The target is the ChsH2 rubredoxin-like zinc ribbon domain-containing protein (the sequence shown may be one domain of it), and the binder is a nanobody.

Target sequence: MNINRCRNCGTKFLVARSVCPKCGKEDFEKVPARSGIVLESVELIATPDPYPDRYYLVLLDVDDVKVFCRSQEKLMEGSQADIQDDELGPICRKA

Starting binder sequence: QVQLQESGGGLVQAGGSLRLSCAASEHISNLKVMGWFRQAPGKEREFVAAILWSSGSTYYADSVKGRFTISRDNAKRTQYLQMSSLKPEDTAVYYCAANTVPTVPRSPRMWLYWGQGTQVTVSS

A model of the two together, with the target as the first chain:
């Protein structure tokens, strides 16, 4: 996956924007993100379509950007997780 | 710039009703769920209700089930919380919340967007 970074002030964000939310400049770069640190992981059961009926919803810190991913296993807070793109959004697994 | 804007809080007698509204900015991309949390003085922020944006499926905390009804208007990007049979125990600051995944985690930490809150006071 990629995160966005303002070339002027270094502010990072997940979803592309027309102007930097901090400094107002319009110069951005995409930064590859392959891993993050687990902030919280919760098991979800009987989730809505098109998602699987059961999985762990994981919140990651990816270079100070909060990112959700899905995991088949519980990931522990503070551990490193590897991120892989998927059509339903990122998936992650124990590094 | 305000991303979630609540309205409708106030003072009401026990047994009364209030309707809360919260509009989401178009700057929240991937809006998948909206909901409400509340925080009474000296207590932690707790889940109240949520609605999945696409399906309209609703979820409620046990303490409000049967008394509160959440709804949404997709075109206005607005959710509503109709609160009926209000009790003094419902007194709290009510926070609008939104997220980018179509799930309803009970932990406030798992919700990315928050409003400023609106006070609801239920007098006996």
């Amino acid at each position: 996956m990629n995160i966005n970074r303002c070339r002027n002030c270094g502010t990072k964000f997940l979803v592309a924007r027309s102007v930097c939310p901090k400094c107002g400049k319009e110069d951005f770069e995409k930064v590859p993100a392959r891993s993050g640190i687990v902030l919280e992981s919760v098991e979800l059961i009987a989730t809505p379509d098109p998602y699987p009926d059961r999985y762990y919803l994981v919140l990651l810190d990816v270079d100070d950007v909060k990112v959700f991913c899905r995991s088949q296993e519980k990931l522990m807070e503070g551990s490193q997780a590897d991120i892989q793109d998927d059509e339903l959004g990122p998936i992650c697994r124990k590094a | 710039q305000v991303q979630l804007q609540e309205s409708g809080g106030g003072l009401v007698q026990a047994g009364g009703s209030l309707r809360l509204s919260c509009a989401a900015s178009e700057h929240i991309s991937n809006l998948k769920v909206m909901g409400w949390f509340r925080q009474a003085p000296g207590k932690e922020r707790e889940f109240v209700a949520a609605i999945l944006w696409s399906s309209g499926s609703t979820y409620y905390a046990d303490s409000v089930k049967g008394r509160f009804t959440i709804s949404r208007d997709n075109a206005k990007r607005t959710q509503y919380l109709q609160m009926s049979s209000l009790k003094p125990e419902d007194t709290a600051v009510y926070y609008c919340a939104a997220n980018t995944v179509p799930t309803v985690p009970r932990s406030p930490r798992m919700w990315l967007y928050w409003g400023q809150g609106t006070q609801v006071t239920v007098s006996s």

Everything below, structures and binding effects alike, is computed; none of it has been measured. Residues are numbered sequentially along each chain as shown.

The first design carries two mutations, serine 29 to phenylalanine in CDR1 and arginine 109 to tryptophan in CDR3. The interaction between the target and this double variant is predicted to suffer badly. In the starting binder, Ser29 makes only marginal contact with the target's Val15. Arg109 does much more: it forms salt bridges with the target's Glu40 and Glu77, lies against Glu40, and hydrogen-bonds to the backbone of Leu39. With both mutations, the model no longer places the binder reliably, so no new contacts can be read. A likely contributor is the lost positive charge, since tryptophan cannot pair with two glutamates. The starting binder remains the running best.

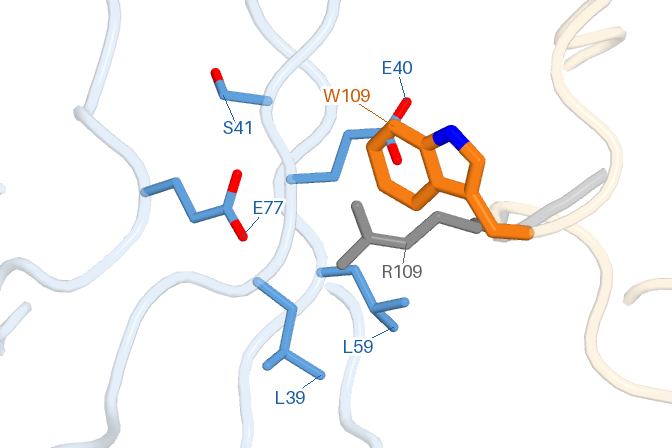
Close-up of arginine 109 to tryptophan beside the target's Leu39, Glu40 and Glu77, with the old side chain in gray, the new one in orange and the target's residues in blue. Here and below, any dashes link polar atoms that lie close in one sampled model; the text goes by what most predictions agree on, which may be fewer bonds.

The next design combines serine 29 to lysine, serine 107 to asparagine, arginine 109 to tryptophan and leucine 112 to proline. Introduced into this binder, the set is predicted to be a severe setback for binding. Three of the four positions are in CDR3. There, Ser107 hydrogen-bonds to the target's Glu40, Arg109 holds Glu40 and Glu77, and Leu112 rests on Lys66 and Phe68. Ser29, in CDR1, contributes little. The variant has no dependable placement at the site. Losing the arginine's charge opposite the glutamates may again matter, but the four mutations cannot be separated. The running best is unchanged.

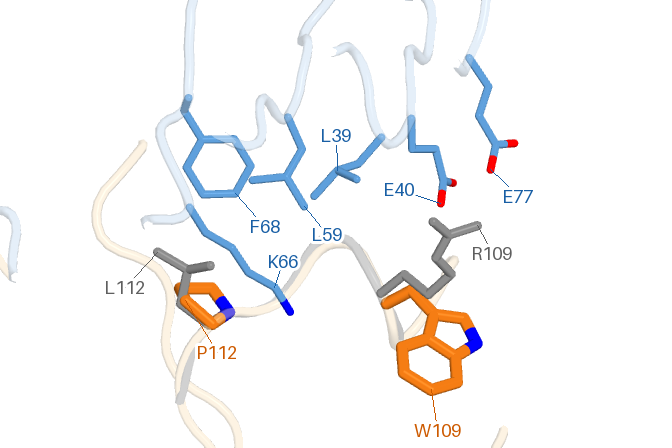
Close-up of arginine 109 to tryptophan and leucine 112 to proline, with the target's Glu40, Lys66, Phe68 and Glu77.

Another four-mutation design has serine 29 to tyrosine, leucine 52 to isoleucine, asparagine 99 to aspartate and valine 101 to arginine. The effect of these mutations on binding, judged against the running best, is predicted to be a large reduction. Leu52, in CDR2, sits on the target's Pro48. In CDR3, Asn99 contacts Phe68, and Val101 lies against Leu57 and Phe68. The variant's pose is too uncertain to show what replaces these contacts. One plausible problem is arginine 101, which brings a charge to a spot where valine meets two hydrophobic target residues. The starting binder is carried forward.

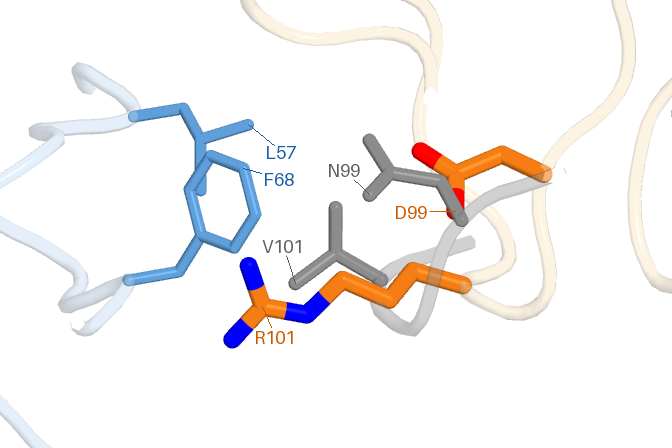
Close-up of valine 101 to arginine and asparagine 99 to aspartate, with the target's Leu57 and Phe68.

The next design is a single mutation in CDR3, methionine 110 to phenylalanine. With it, the hold of the binder on the target is predicted to loosen greatly. Met110 is central to the interface, touching the target's Glu40, Val42, Leu57, Leu59 and Phe68. The phenylalanine variant is not placed with any certainty. Both side chains are hydrophobic, so a change in polarity does not account for the result, and the contacts offer no clear reason. Methionine stays in the running best.

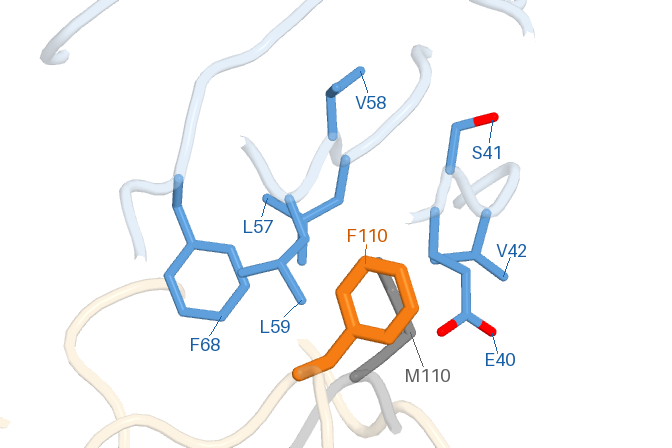
Close-up of methionine 110 to phenylalanine, with the target's Glu40, Val42, Leu57, Leu59 and Phe68.

Next comes serine 107 to arginine, alone. The binder is predicted to perform much like the running best. Ser107 hydrogen-bonds to the target's Glu40; Arg107 forms a salt bridge with that glutamate and also lies along Val42. Nearby, Arg109 gains contact with Leu39, while Leu52, over in CDR2, loses its contact with Pro48. The new charge pair suits Glu40, and the loss at Pro48 may offset it. The mutation is not carried forward.

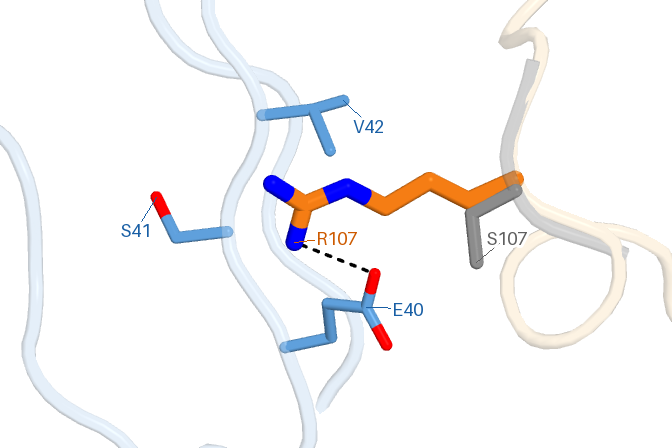
Close-up of serine 107 to arginine, with the target's Glu40, Ser41 and Val42.

Arginine 109 to glutamate is also tested alone. The interaction between the target and this variant is predicted to suffer severely. The original arginine has salt bridges to the target's Glu40 and Glu77 and a hydrogen bond to the backbone of Leu39. With glutamate, the model loses confidence in where the binder sits. The likely reason is charge: a negative side chain now faces two negative target residues. Arg109 stays.

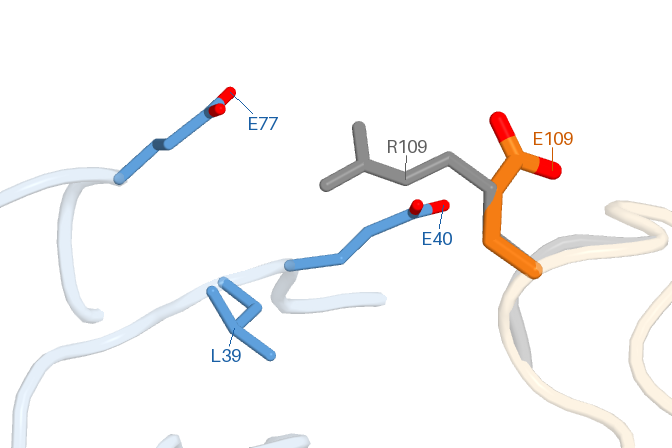
Close-up of arginine 109 to glutamate, with the target's Leu39, Glu40 and Glu77.

The next design changes CDR1 through asparagine 30 to tryptophan. Introduced into this binder, the mutation is predicted to be an improvement for binding. Asn30 has no steady contact with the target, whereas Trp30 lies against Val15. A large aromatic side chain probably turns an idle position into a hydrophobic contact. This variant becomes the running best, and Trp30 is carried forward.

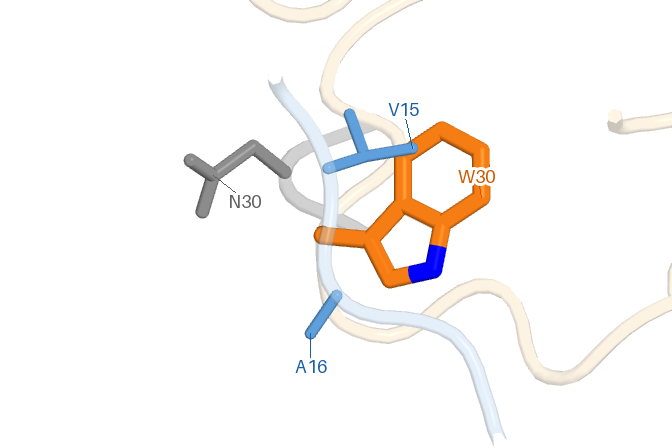
Close-up of asparagine 30 to tryptophan, with the target's Val15 and Ala16.

On that background, a design pairs tyrosine 59 to arginine with asparagine 99 to valine. The effect on binding, judged against the running best, is predicted to be a large reduction. Tyr59, in CDR2, only grazes the target's Pro48, while Asn99, in CDR3, contacts Phe68. The modelled position of the variant is unreliable. Valine could in principle suit the neighbourhood of a phenylalanine, so the known contacts do not explain the result, nor do they show which mutation is responsible. Neither is kept.

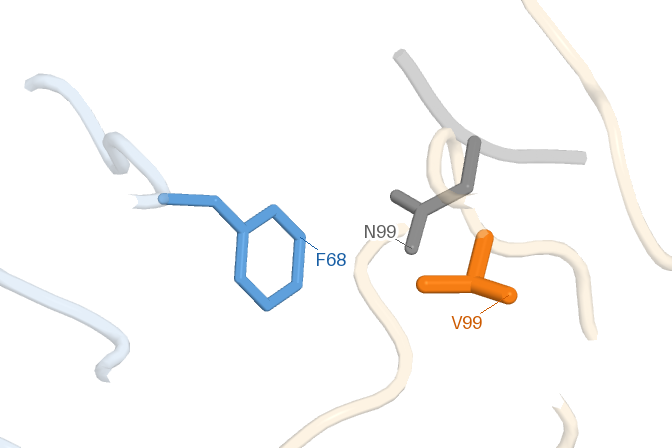
Close-up of asparagine 99 to valine, with the target's Phe68.

Two more CDR3 mutations come together, threonine 103 to aspartate and tyrosine 113 to aspartate. With them, the hold of the binder on the target is predicted to tighten. Thr103 touches only the target's Leu44. Asp103 keeps that contact, reaches Tyr55 and Leu57, hydrogen-bonds to Tyr55 and forms a salt bridge with Arg70. Tyr113 has a marginal contact with Val15, and Asp113 has no steady one. Elsewhere, Met110 gains Val58 and Leu112 gains Leu59. The new charge pair with Arg70 is a plausible source of the benefit, though the two mutations are not tested apart. Both enter the running best.

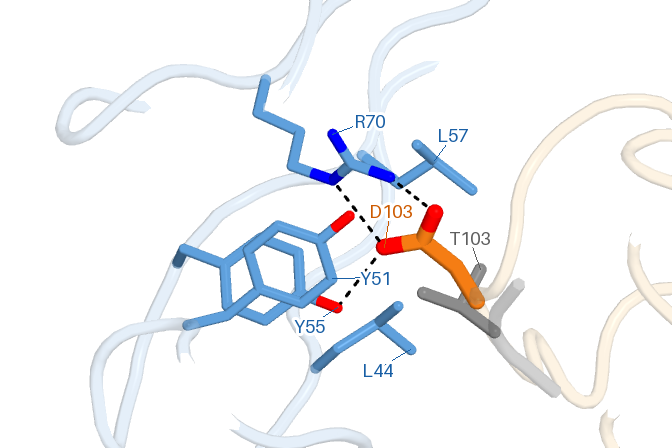
Close-up of threonine 103 to aspartate, with the target's Leu44, Tyr55, Leu57 and Arg70.

The next design has tyrosine 59 to histidine and methionine 110 to glutamine. The binder is predicted to underperform the running best by a wide margin. Tyr59 lightly touches the target's Thr47 and Pro48. Met110 now covers Glu40, Val42, Leu57, Val58, Leu59 and Phe68. The variant yields no trustworthy arrangement at the site. Glutamine's polarity is probably a poor match for this largely hydrophobic patch, although histidine 59 may also contribute. The running best stands.

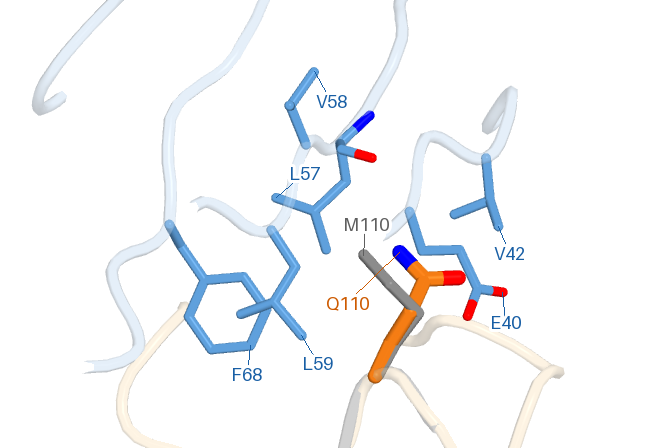
Close-up of methionine 110 to glutamine, with the target's Val42, Leu57, Val58, Leu59 and Phe68.

Four mutations follow: tyrosine 59 to arginine, valine 101 to isoleucine, proline 102 to serine and valine 104 to isoleucine. The interaction between the target and this variant is predicted to suffer greatly. This time the contacts can be read. Arg59 gains a hydrogen bond to the backbone of the target's Ile45, Ile101 keeps Leu57 and Phe68, and Ile104 keeps only a slight touch on Leu44. Ser102, however, loses the contact Pro102 makes with Tyr51, and Asp103 loses Leu57. Those losses may contribute, but they look small beside the size of the predicted drop. None of the four is retained.

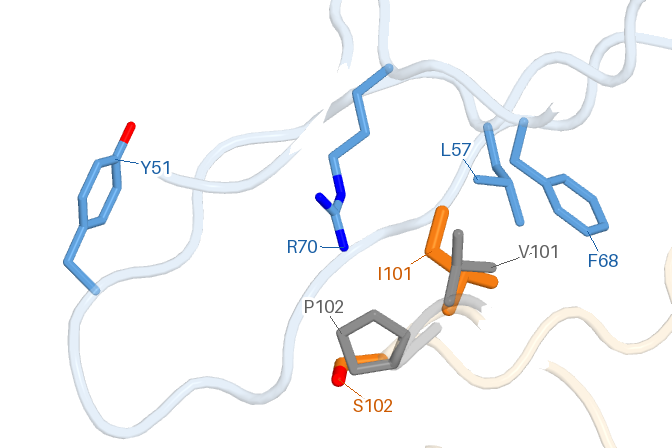
Close-up of valine 101 to isoleucine and proline 102 to serine, with the target's Tyr51, Leu57 and Phe68.

A further CDR3 design joins asparagine 99 to serine and valine 104 to alanine. Introduced into this binder, the pair is predicted to be a major setback for binding. Ser99 keeps only a trace of Asn99's contact with the target's Phe68, and Ala104 loses the slight touch on Leu44. The neighbouring Asp103 also loses its contacts with Tyr55 and Leu57 and its hydrogen bond to Tyr55. Both new side chains are smaller, which probably leaves this part of the loop less well supported. Asn99 and Val104 remain.

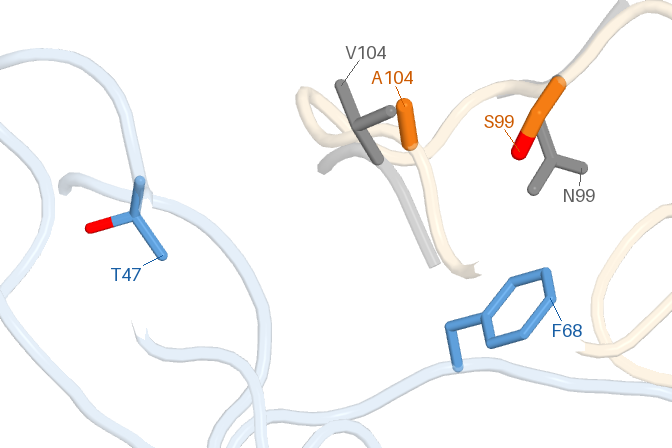
Close-up of asparagine 99 to serine and valine 104 to alanine, with the target's Thr47 and Phe68.

The next design changes four CDR3 positions: proline 102 to asparagine, serine 107 to arginine, arginine 109 to serine and methionine 110 to phenylalanine. The effect on binding, judged against the running best, is predicted to be an improvement. Asn102 keeps Pro102's contact with the target's Tyr51. Arg107 forms a salt bridge with Glu40 and lies on Val42, while Ser109 gives up Arg109's salt bridge to Glu40 for a hydrogen bond. Phe110 keeps all of Met110's contacts and adds Ser41. Further off, Trp30 gains a hydrogen bond to the backbone of Ala16, Leu52 touches Pro48 and Thr100 touches Phe68. Asp103 loses Tyr55 and Leu57 as packing partners, along with its salt bridge to Arg70. Arg107 probably takes over the positive charge facing Glu40. In the starting binder, arginine 107 alone is predicted to be neutral and phenylalanine 110 alone strongly unfavorable, so the gain belongs to the combination. All four are carried forward.

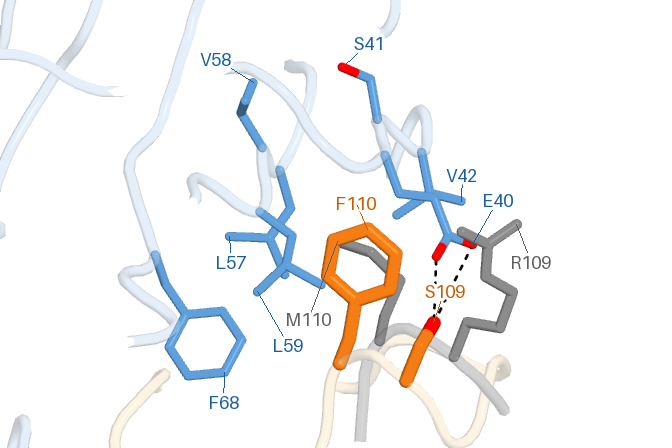
Close-up of methionine 110 to phenylalanine and arginine 109 to serine, with the target's Glu40, Ser41, Val42, Leu57 and Phe68.

On this background, a design combines glutamate 26 to threonine, tryptophan 30 to phenylalanine, threonine 100 to tryptophan and phenylalanine 110 to leucine. With these mutations, the hold of the binder on the target is predicted to loosen greatly. In CDR1, Glu26 hydrogen-bonds to the target's Ser18, and Trp30 holds Val15 and the backbone of Ala16. In CDR3, Thr100 touches Val15 and Phe68, and Phe110 covers the central patch from Glu40 to Phe68. The model cannot settle on a placement for the variant. Leucine lacks phenylalanine's aromatic ring, which may weaken the center, but the four effects cannot be untangled. The running best is unchanged.

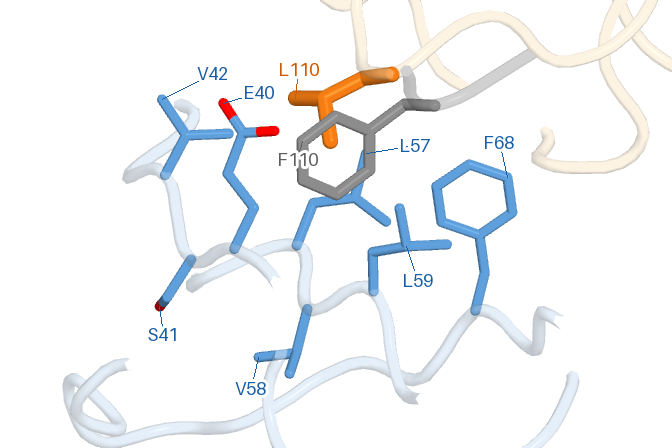
Close-up of phenylalanine 110 to leucine, with the target's Glu40, Val42, Leu57, Leu59 and Phe68.

Another four-mutation design has tryptophan 30 to asparagine, asparagine 102 to isoleucine, aspartate 103 to phenylalanine and aspartate 113 to tyrosine. The binder is predicted to underperform the running best by a large margin. Trp30 anchors CDR1 at the target's Val15 and Ala16, and Asn102 touches Tyr51. Asp103 contacts Leu44, Pro48 and Tyr51 and hydrogen-bonds to Tyr55, while Asp113 now forms a salt bridge with Arg17. The variant's position on the target is unclear. Replacing both aspartates removes two negative charges, one of them paired with Arg17, and this may be part of the loss. All four original residues stay.

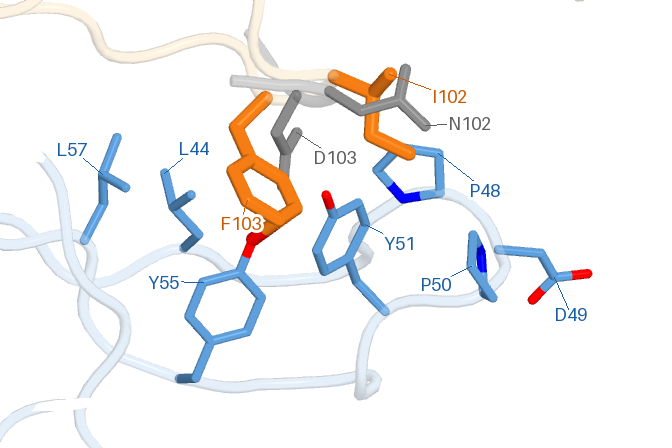
Close-up of aspartate 103 to phenylalanine and asparagine 102 to isoleucine, with the target's Leu44, Pro48, Tyr51 and Tyr55.

The last design pairs tryptophan 30 to tyrosine with phenylalanine 110 to isoleucine. The interaction between the target and this variant is predicted to suffer severely. Tyr30 still lies on the target's Val15 but loses the hydrogen bond to the backbone of Ala16. Ile110 keeps Val42, Leu57 and Phe68 but gives up Glu40, Ser41, Val58 and Leu59. Thr100 loses both Val15 and Phe68, and Leu112 exchanges Val15 for Lys66. Asp103 gains Thr47, which evidently does not compensate. Isoleucine is smaller than phenylalanine and probably covers less of the central patch. The running best stays as it is.

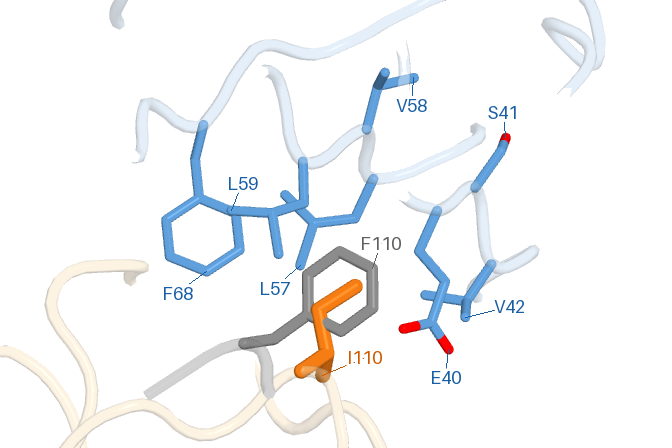
Close-up of phenylalanine 110 to isoleucine, with the target's Glu40, Ser41, Val42, Leu57, Val58, Leu59 and Phe68.

The overall best is therefore the design that brought in Asn102, Arg107, Ser109 and Phe110 on top of Trp30, Asp103 and Asp113. It is predicted to bind far better than the starting binder, and its modelled interface is confident.

Final binder sequence: QVQLQESGGGLVQAGGSLRLSCAASEHISWLKVMGWFRQAPGKEREFVAAILWSSGSTYYADSVKGRFTISRDNAKRTQYLQMSSLKPEDTAVYYCAANTVNDVPRRPSFWLDWGQGTQVTVSS

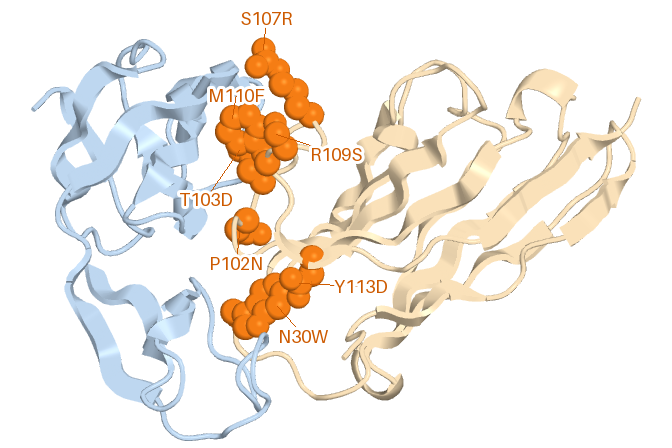
The whole final complex, with the target in pale blue, the binder in pale orange and the side chains that differ from the start as orange spheres.

For this target, the predictions favor a broad hydrophobic side chain at position 110, over the patch formed by Val42, Leu57, Val58, Leu59 and Phe68. The best residue there depends on its neighbours: methionine serves the original loop, while phenylalanine is favored only alongside the changes at 102, 107 and 109. Glutamine, leucine and isoleucine all appear in designs that fare far worse, though always with other mutations. Val101 supports the same patch, and a charged residue there looks risky.

Glu40 wants a positive partner. Arg109 can provide it, or Arg107 can when serine occupies 109. Glutamate at 109 is the clearest thing to avoid, because it fails alone.

At the edge of the site, Val15 and Ala16 favor tryptophan at position 30, the one gain isolated by a single mutation. Phenylalanine, tyrosine and asparagine do not hold up there in the combinations tried. Aspartate suits position 103, near Tyr55, and position 113, where it can pair with Arg17, but the two arrived together and their shares are unknown. Asn99 and Tyr59 are best left alone for now: every design that changes either is predicted to be far worse, although none tests them singly.